# Editing a minibinder against a DUF6879 protein

A tryptophan sits among the β-strands at this site on a DUF6879 domain-containing protein from Streptomycetaceae, with nonpolar and charged side chains around it. The binder is an 89-residue minibinder whose starting form has no reliable placement on the target. No affinity experiment backs what follows: structures and outcomes alike are predictions.

Target sequence: MTDRGKQVSRVHVLTSPLTDYLRYELAAYPGDITAGETIGILDKAEQDVTGLPDHDFWLFDDRDVYRMHYAPEGAFTGAELLPAHRLAEYRGYRDRALAEAVPFADYWERHH

Starting binder: QRLRVALLREALTREDERRVESFYRELAAGRPGRLRPRSNRDPKLAVIAQILFRAAGGRPESLSDEDVARAVRRFAREGPGLYFSFRLR

Here is the predicted structure of the unmutated complex.
Amino acid sequence: MTDRGKQVSRVHVLTSPLTDYLRYELAAYPGDITAGETIGILDKAEQDVTGLPDHDFWLFDDRDVYRMHYAPEGAFTGAELLPAHRLAEYRGYRDRALAEAVPFADYWERHH
Amino acid sequence: QRLRVALLREALTREDERRVESFYRELAAGRPGRLRPRSNRDPKLAVIAQILFRAAGGRPESLSDEDVARAVRRFAREGPGLYFSFRLR
Repeated sequence: MTDRGKQVSRVHVLTSPLTDYLRYELAAYPGDITAGETIGILDKAEQDVTGLPDHDFWLFDDRDVYRMHYAPEGAFTGAELLPAHRLAEYRGYRDRALAEAVPFADYWERHH
Repeated sequence: QRLRVALLREALTREDERRVESFYRELAAGRPGRLRPRSNRDPKLAVIAQILFRAAGGRPESLSDEDVARAVRRFAREGPGLYFSFRLR
């Protein structure tokens, strides 16, 4: 399979102890990693995440930020392109999240 | 995230492509890209629509199944190279 040159990374913020649902979800992450995704975990029971966002977002090419919106019941409702002046703020969130996240394989070894 | 990598490597269903077109039209009309929820696939479809919207310069046009597939393949070669996802859901 030809490498397309895309790089995909994810930081998943959660709280242990893991629910059965979350264990099932994380059990699928080795497949995502094999497909080329880098995955890190921030566990709020083990780490201080004060100052990181309380919402999902995507950052593309270190340039475009989309905030993901969900209804209270959890259904996705939209993606919002944030104004350019918010970019430096969100670059900071990404850099901190990546620096502080535990690599998924290490996290899973301890928590599965 | 995993869904985005999978979408870049997999064909979309016809229903997926209709949802992408609907979301694209909302973006082209200047609305912030919020849609009434219809399925658990909507987050990845919204991302695809936004990638297509930016690549097309925001043109408000109907997308055929082939146009969507062509645009996705073009994005695999020429579009964003770095994707970062911050997830709590």

## 1. V47I

This edit adds a carbon to V47 in the binder's second helix, whose contacts are undefined. All told, the variant is predicted to bind about as well as the starting design, which remains the incumbent. Its placement is still too uncertain to interpret.

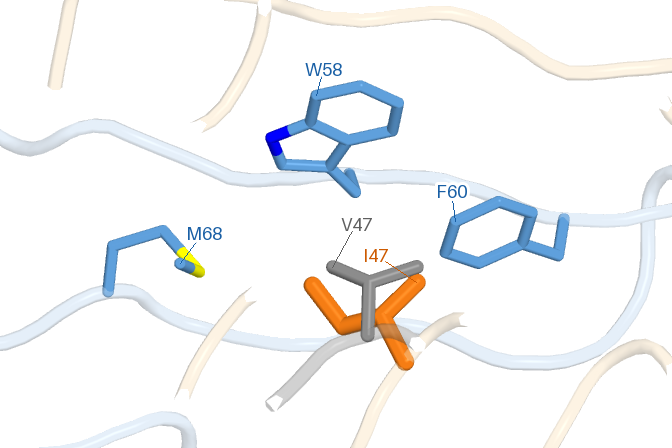
V47I with target W58, F60 and M68, showing the old side chain in gray, the new in orange and target residues in blue. Dashes in these pictures mark polar contacts in a single prediction; the description keeps to bonds found in a majority of the models.

## 2. R54Q+R87K

Binder R54, in the second helix, loses its charge, while R87, in the strand, stays positive. Neither has assignable partners beforehand. The variant shows essentially unchanged predicted binding. No dependable pose emerges, and both edits are dropped.

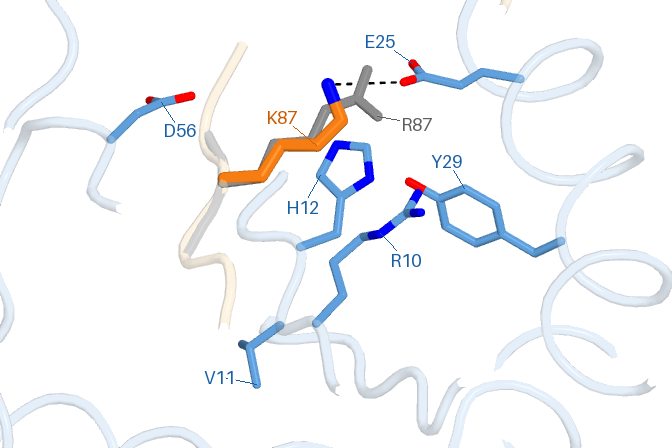
R87K with target R10, H12, E25 and D56.

## 3. P37S+R89Y

Binder loop residue P37 becomes a more flexible serine and terminal R89 becomes aromatic; their contacts are unknown. When introduced into this binder, the pair has little effect on modelled binding. The complex stays unresolved, and the incumbent stands.

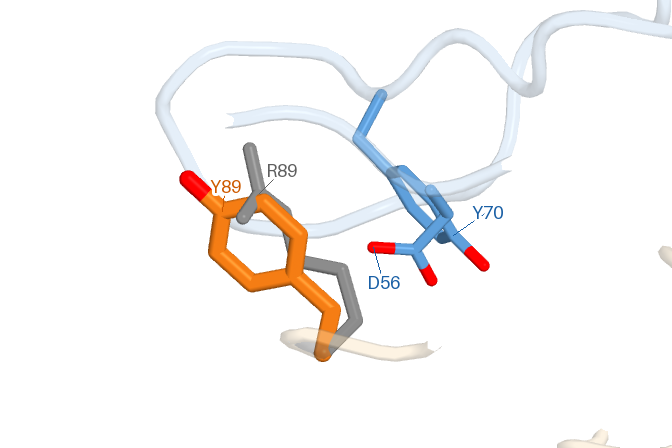
R89Y with target D56 and Y70.

## 4. P37S+R87E

The same loop edit accompanies a charge reversal at binder R87, still without defined partners. In this variant, predicted recognition of the target is about the same, so neither edit is kept.

A pose can now be read. Binder E87 pairs its backbone with target V11 and V13 and forms a salt bridge with R10, while binder S37 makes no lasting contact. Repulsion from nearby target E25 may offset the salt bridge.

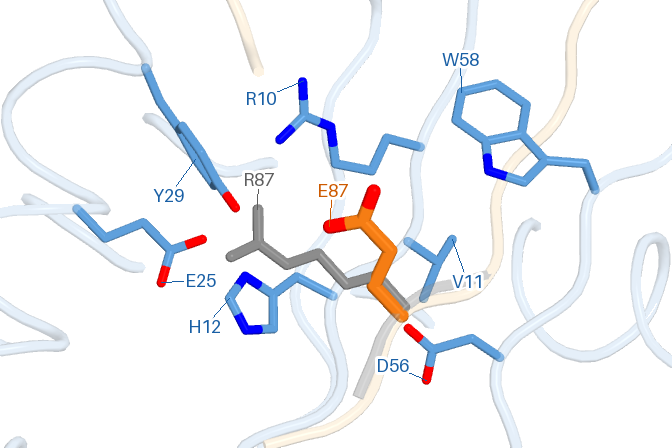
R87E with target R10, V11 and E25.

## 5. P43E+L82I

Binder P43 lies in the second helix and L82 in the strand, both without established contacts. For the binder carrying P43E+L82I, predicted association is favored over the incumbent, and both edits carry forward.

Binder E43 hydrogen-bonds to target Y70, despite the like charge of D56 nearby. Binder I82 rests against target Q7 and D61 and pairs with the D61 backbone. Removing proline may steady the helix, and β-branched isoleucine suits a strand, but their contributions cannot be separated.

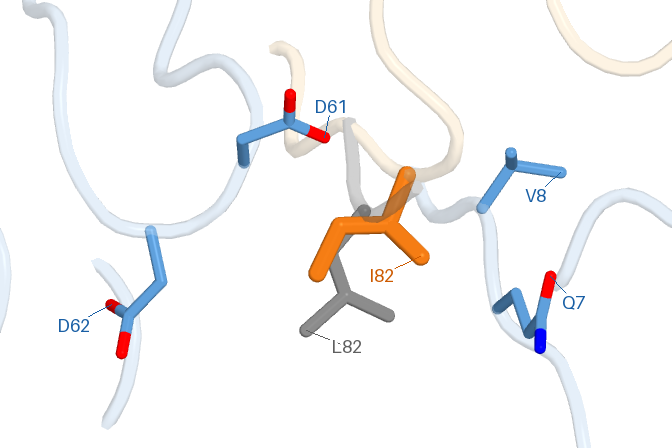
L82I with target Q7, V8 and D61.

## 6. E43V

Valine replaces binder E43, which bonds to target Y70 and lies near D56. All told, the variant is predicted to bind more weakly and is dropped.

Binder V43 touches target F76, and other contacts shift, with binder V47 leaving target F60. The glutamate's hydrogen bond may outweigh its repulsion, and valine is also a poorer helix former.

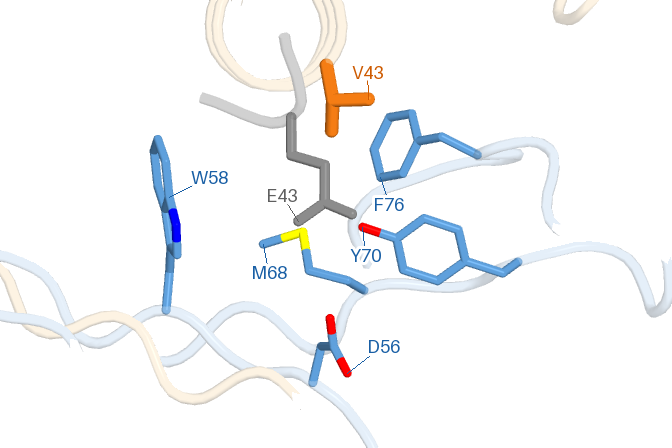
E43V with target D56, Y70 and F76.

## 7. N40S+Y83R

Binder N40, in the second helix, leans on target R10. Binder Y83, in the strand, covers target V8, W58 and F60, hydrogen-bonds to E37 and pairs with the S9 backbone. The variant shows poorer predicted binding and is set aside.

Its pose becomes uncertain. Arginine plausibly fits badly on the nonpolar patch, although N40S may contribute.

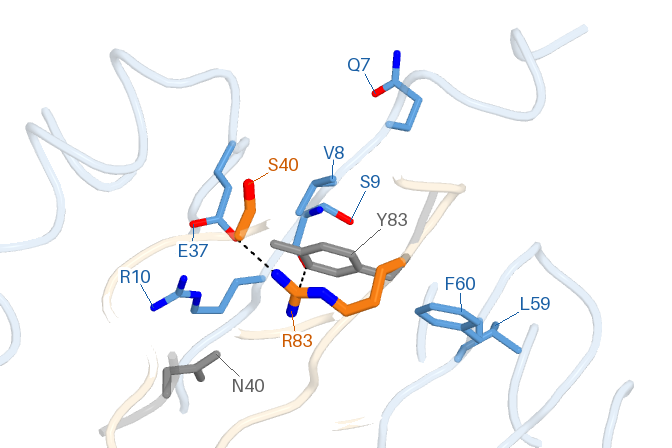
N40S+Y83R with target V8, R10, E37 and F60.

## 8. R9F+I82V

Binder loop residue R9 touches target V8 and hydrogen-bonds to the A35 backbone; binder I82 meets target Q7 and D61. When introduced together, these edits impair predicted binding and are discarded.

Binder F9 only grazes target K6. Binder V82 keeps its backbone bonds but no longer packs against target D61. Losing either the arginine's contacts or the isoleucine's extra carbon could explain the decline.

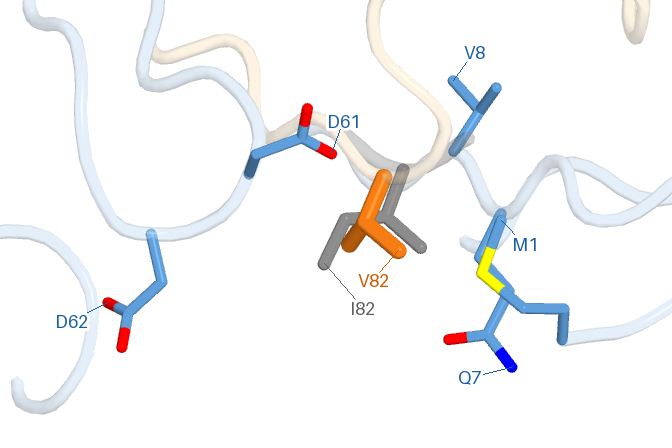
I82V with target Q7, V8 and D61.

## 9. F86I

Binder F86, in the strand, contacts target V13, L52, P53, F57 and A97. In the F86I variant, predicted recognition is far better, making it the incumbent.

Binder I86 retains backbone pairing with target F57 but packs only against F57 and A97. Elsewhere, binder L8 and P80 gain contacts with target K6, binder G81 pairs with target Q7, and binder Y83 leaves target E37. A smaller, β-branched side chain may let the whole strand seat better, even while touching less itself.

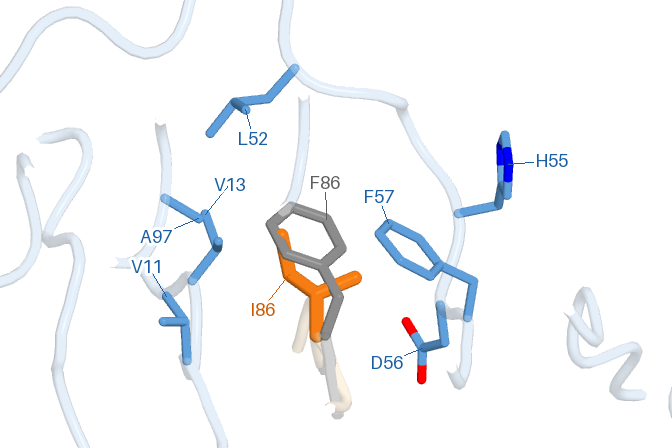
F86I with target V13, L52, F57 and A97.

## 10. R2P+N40A

Binder R2, in the N-terminal loop, has no regular partner, while N40 hydrogen-bonds to target R10. With R2P+N40A, modelled association is favored over the incumbent, and both edits are kept.

Binder P2 stays free of steady contact, and A40 rests on target R10 without the hydrogen bond. The contacts do not explain the gain; alanine may stabilize the helix, or proline may restrain the loop.

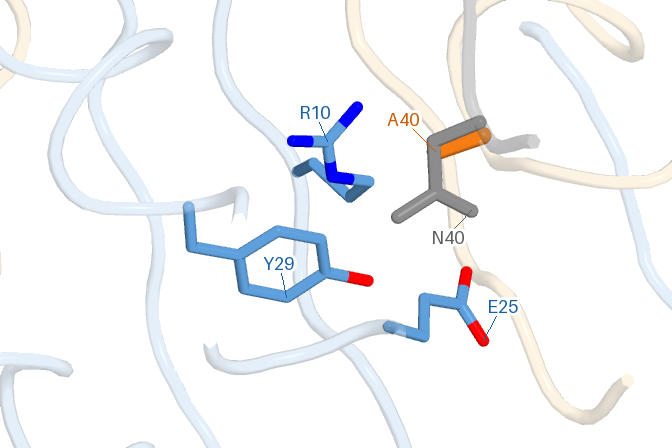
N40A with target R10, E25 and Y29.

## 11. V47A

This edit shortens binder V47, which now sits against target W58, F60 and M68. All told, the variant is predicted to bind far more weakly, so valine stays.

Binder A47 touches target F76 instead, and binder A40 loses target R10. Alanine is probably too small to fill the hydrophobic patch, letting the helix shift.

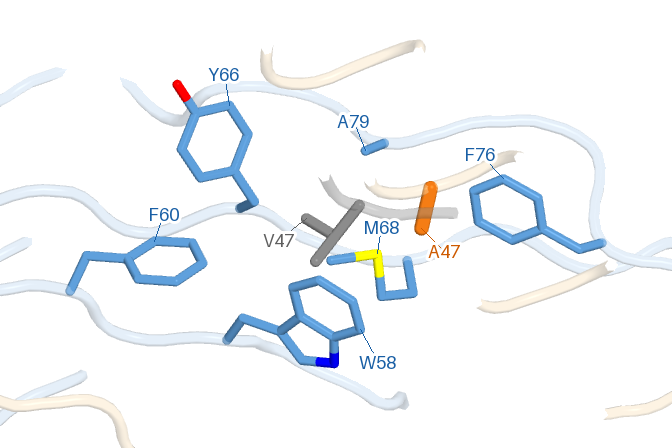
V47A with target W58, F60, M68 and F76.

## 12. L8Y+S39M

Both edits enlarge binder loop residues. L8 pairs with the target K6 backbone and nestles among K6, V8, G36 and E37; binder S39 has no stable partner. The variant shows much poorer predicted binding and is dropped.

No trustworthy pose remains. Tyrosine may overcrowd the leucine's niche, though S39M cannot be cleared.

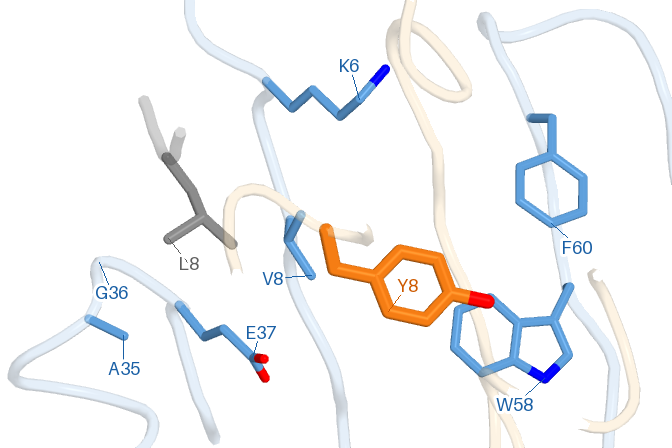
L8Y, with the variant overlaid on the earlier design's pose, beside target K6, V8, G36 and E37.

## 13. I82F+S85Y

In the binder strand, I82 touches target Q7 and bonds to D61. Binder S85 pairs with the backbone of target S9 and V11 and lies against W58. When introduced, the aromatic pair severely impairs computed binding and is not kept.

The binder can no longer be placed reliably. Either ring might obstruct the close approach that strand pairing requires.

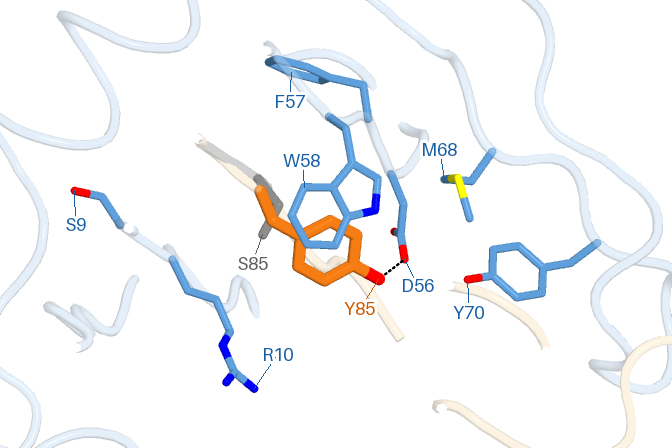
S85Y with target S9, R10 and W58.

## 14. L7N+G33Y

In the binder's loops, L7 rests on target Q7, and G33 skims target F76 and T77. In this variant, predicted recognition is intact but no better, so the incumbent stays.

Binder N7 hydrogen-bonds to target Q7, and binder Y33 brushes target A75 and F76. A polar contact may substitute for the lost packing, while the new ring seems too peripheral to matter.

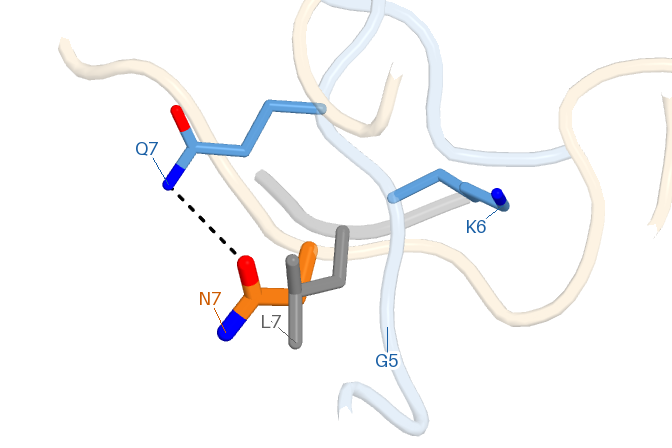
L7N with target G5, K6 and Q7.

## 15. Y83A

Binder Y83 lies over target V8, W58 and F60, with its backbone paired to Q7 and S9. For the binder carrying Y83A, predicted association is strongly disfavored relative to the incumbent, which stands.

Binder A83 keeps the same partners, but a methyl group presumably buries much less of them than a ring does. Binder L3 also loses target T38, G40 and L98.

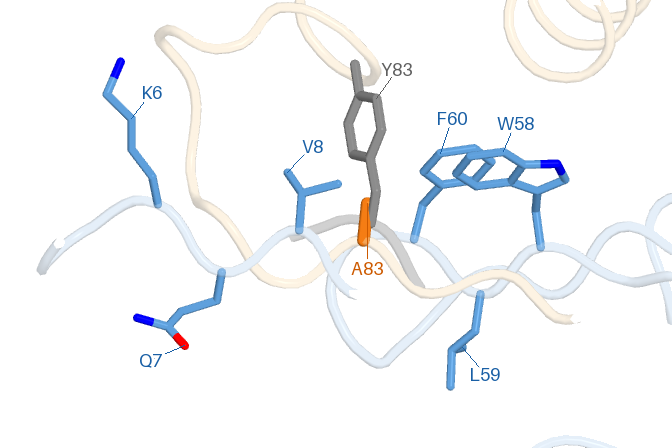
Y83A with target V8, W58 and F60.

## 16. Q1Y+E10Q

In the binder's N-terminal loop, Q1 just reaches target A101 and P103, and E10 just reaches target K6. All told, the variant is expected to bind far more weakly and is discarded.

Binder Y1 and Q10 remain marginal, near target A101 and K6 respectively. Lost attraction to the lysine is possible, but such faint contacts do not explain so large a drop.

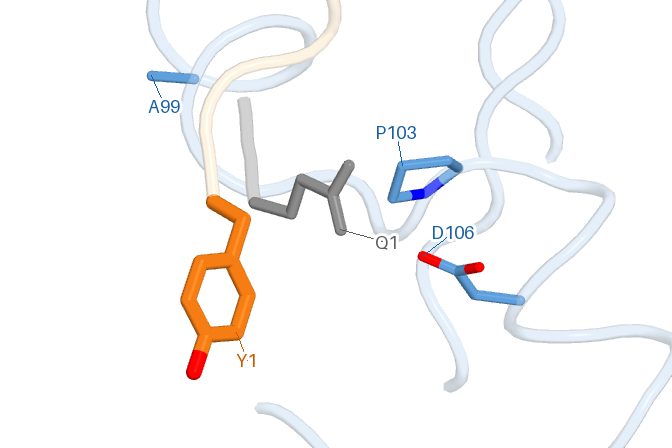
Q1Y with target A99, P103 and D106.

## 17. L27V

Binder L27, in the first helix, has no persistent target contact. The L27V variant shows much poorer predicted binding, so leucine stays.

V27 is likewise out of steady contact, so the interface offers no explanation. Valine may weaken the helix or the binder's internal packing.

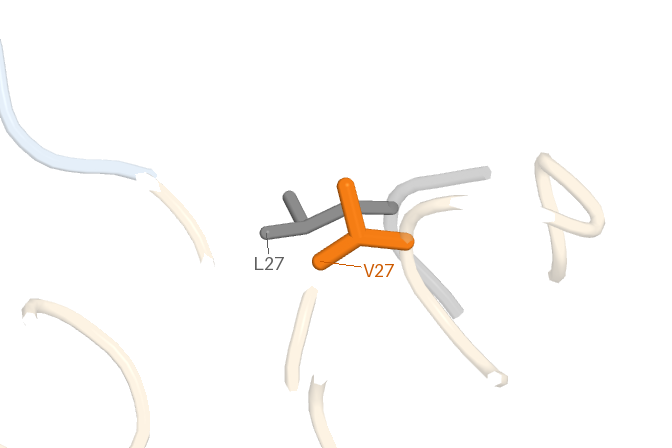
L27V, with the old binder overlaid on the new pose and no target residue close enough to draw.

## 18. Q1W+F84D

Binder Q1 grazes target A101 and P103. Binder F84, in the strand, sits among target S9, V11, F57, L59, R94 and L98. When introduced together, the edits sharply impair predicted binding and are dropped.

The pose becomes indeterminate. Putting a carboxylate in a largely hydrophobic pocket is the likelier cause, although F84D is not tested alone.

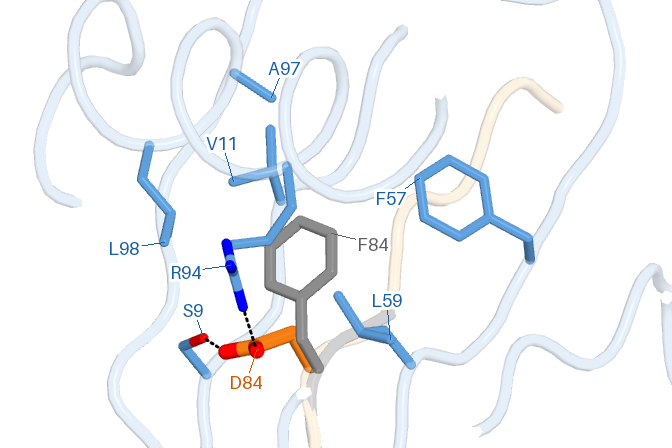
F84D with target V11, F57, L59, R94 and L98.

## 19. V5A

Binder V5, in the N-terminal loop, lies against target Q7 and S9. In the V5A variant, predicted recognition is far poorer, and the incumbent holds.

Binder A5 has no lasting contact, A6 loses its backbone hydrogen bond to target T38, and binder I82 stops packing against target Q7. Valine probably pins the loop to the target.

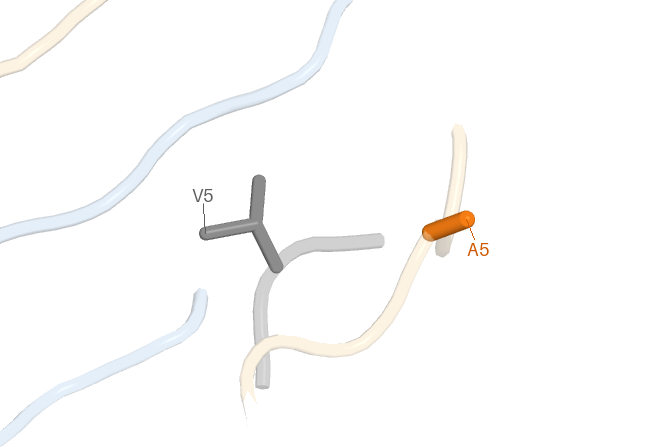
V5A, with the old binder superposed on the new pose and no target residue within drawing range.

## What this target wants

The best design is variant 10, carrying R2P+N40A+P43E+L82I+F86I. It has a confidently modelled interface and is predicted to bind far better than the start.

Final binder: QPLRVALLREALTREDERRVESFYRELAAGRPGRLRPRSARDEKLAVIAQILFRAAGGRPESLSDEDVARAVRRFAREGPGIYFSIRLR

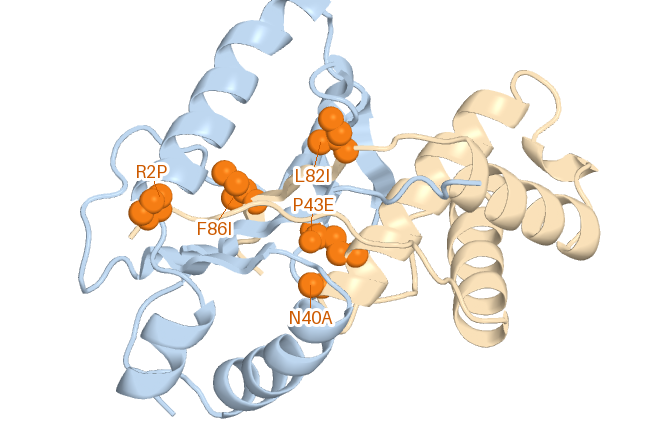
The final complex, with the target pale blue, the binder pale orange and side chains that differ from the start as orange spheres.

The predictions favor a binder strand, residues 82 to 87, whose backbone pairs with target Q7 to V13 on one side and F57 to D61 on the other. Along it, they favor an aromatic at 83 over target V8, W58 and F60, a large hydrophobe at 84, and isoleucine over phenylalanine at 86. Isoleucine at 82 and a small residue at 85 also appear suitable, though the evidence at 82, 84 and 85 comes from paired edits.

In the binder's second helix, the models prefer valine over alanine at 47, against target W58, F60 and M68, and glutamate over valine at 43, reaching target Y70. Alanine is accommodated at 40. In the binder's N-terminal loop, aliphatic V5 and L8 appear to act as anchors, while position 7 tolerates asparagine.

The predictions argue against trimming binder positions 5, 47 or 83 to alanine and, less directly, against charge at 83 or 84 and aromatic bulk at 8, 82 or 85. They also favor keeping binder L27 and the Q1 and E10 pair, even though these make little or no contact with the target.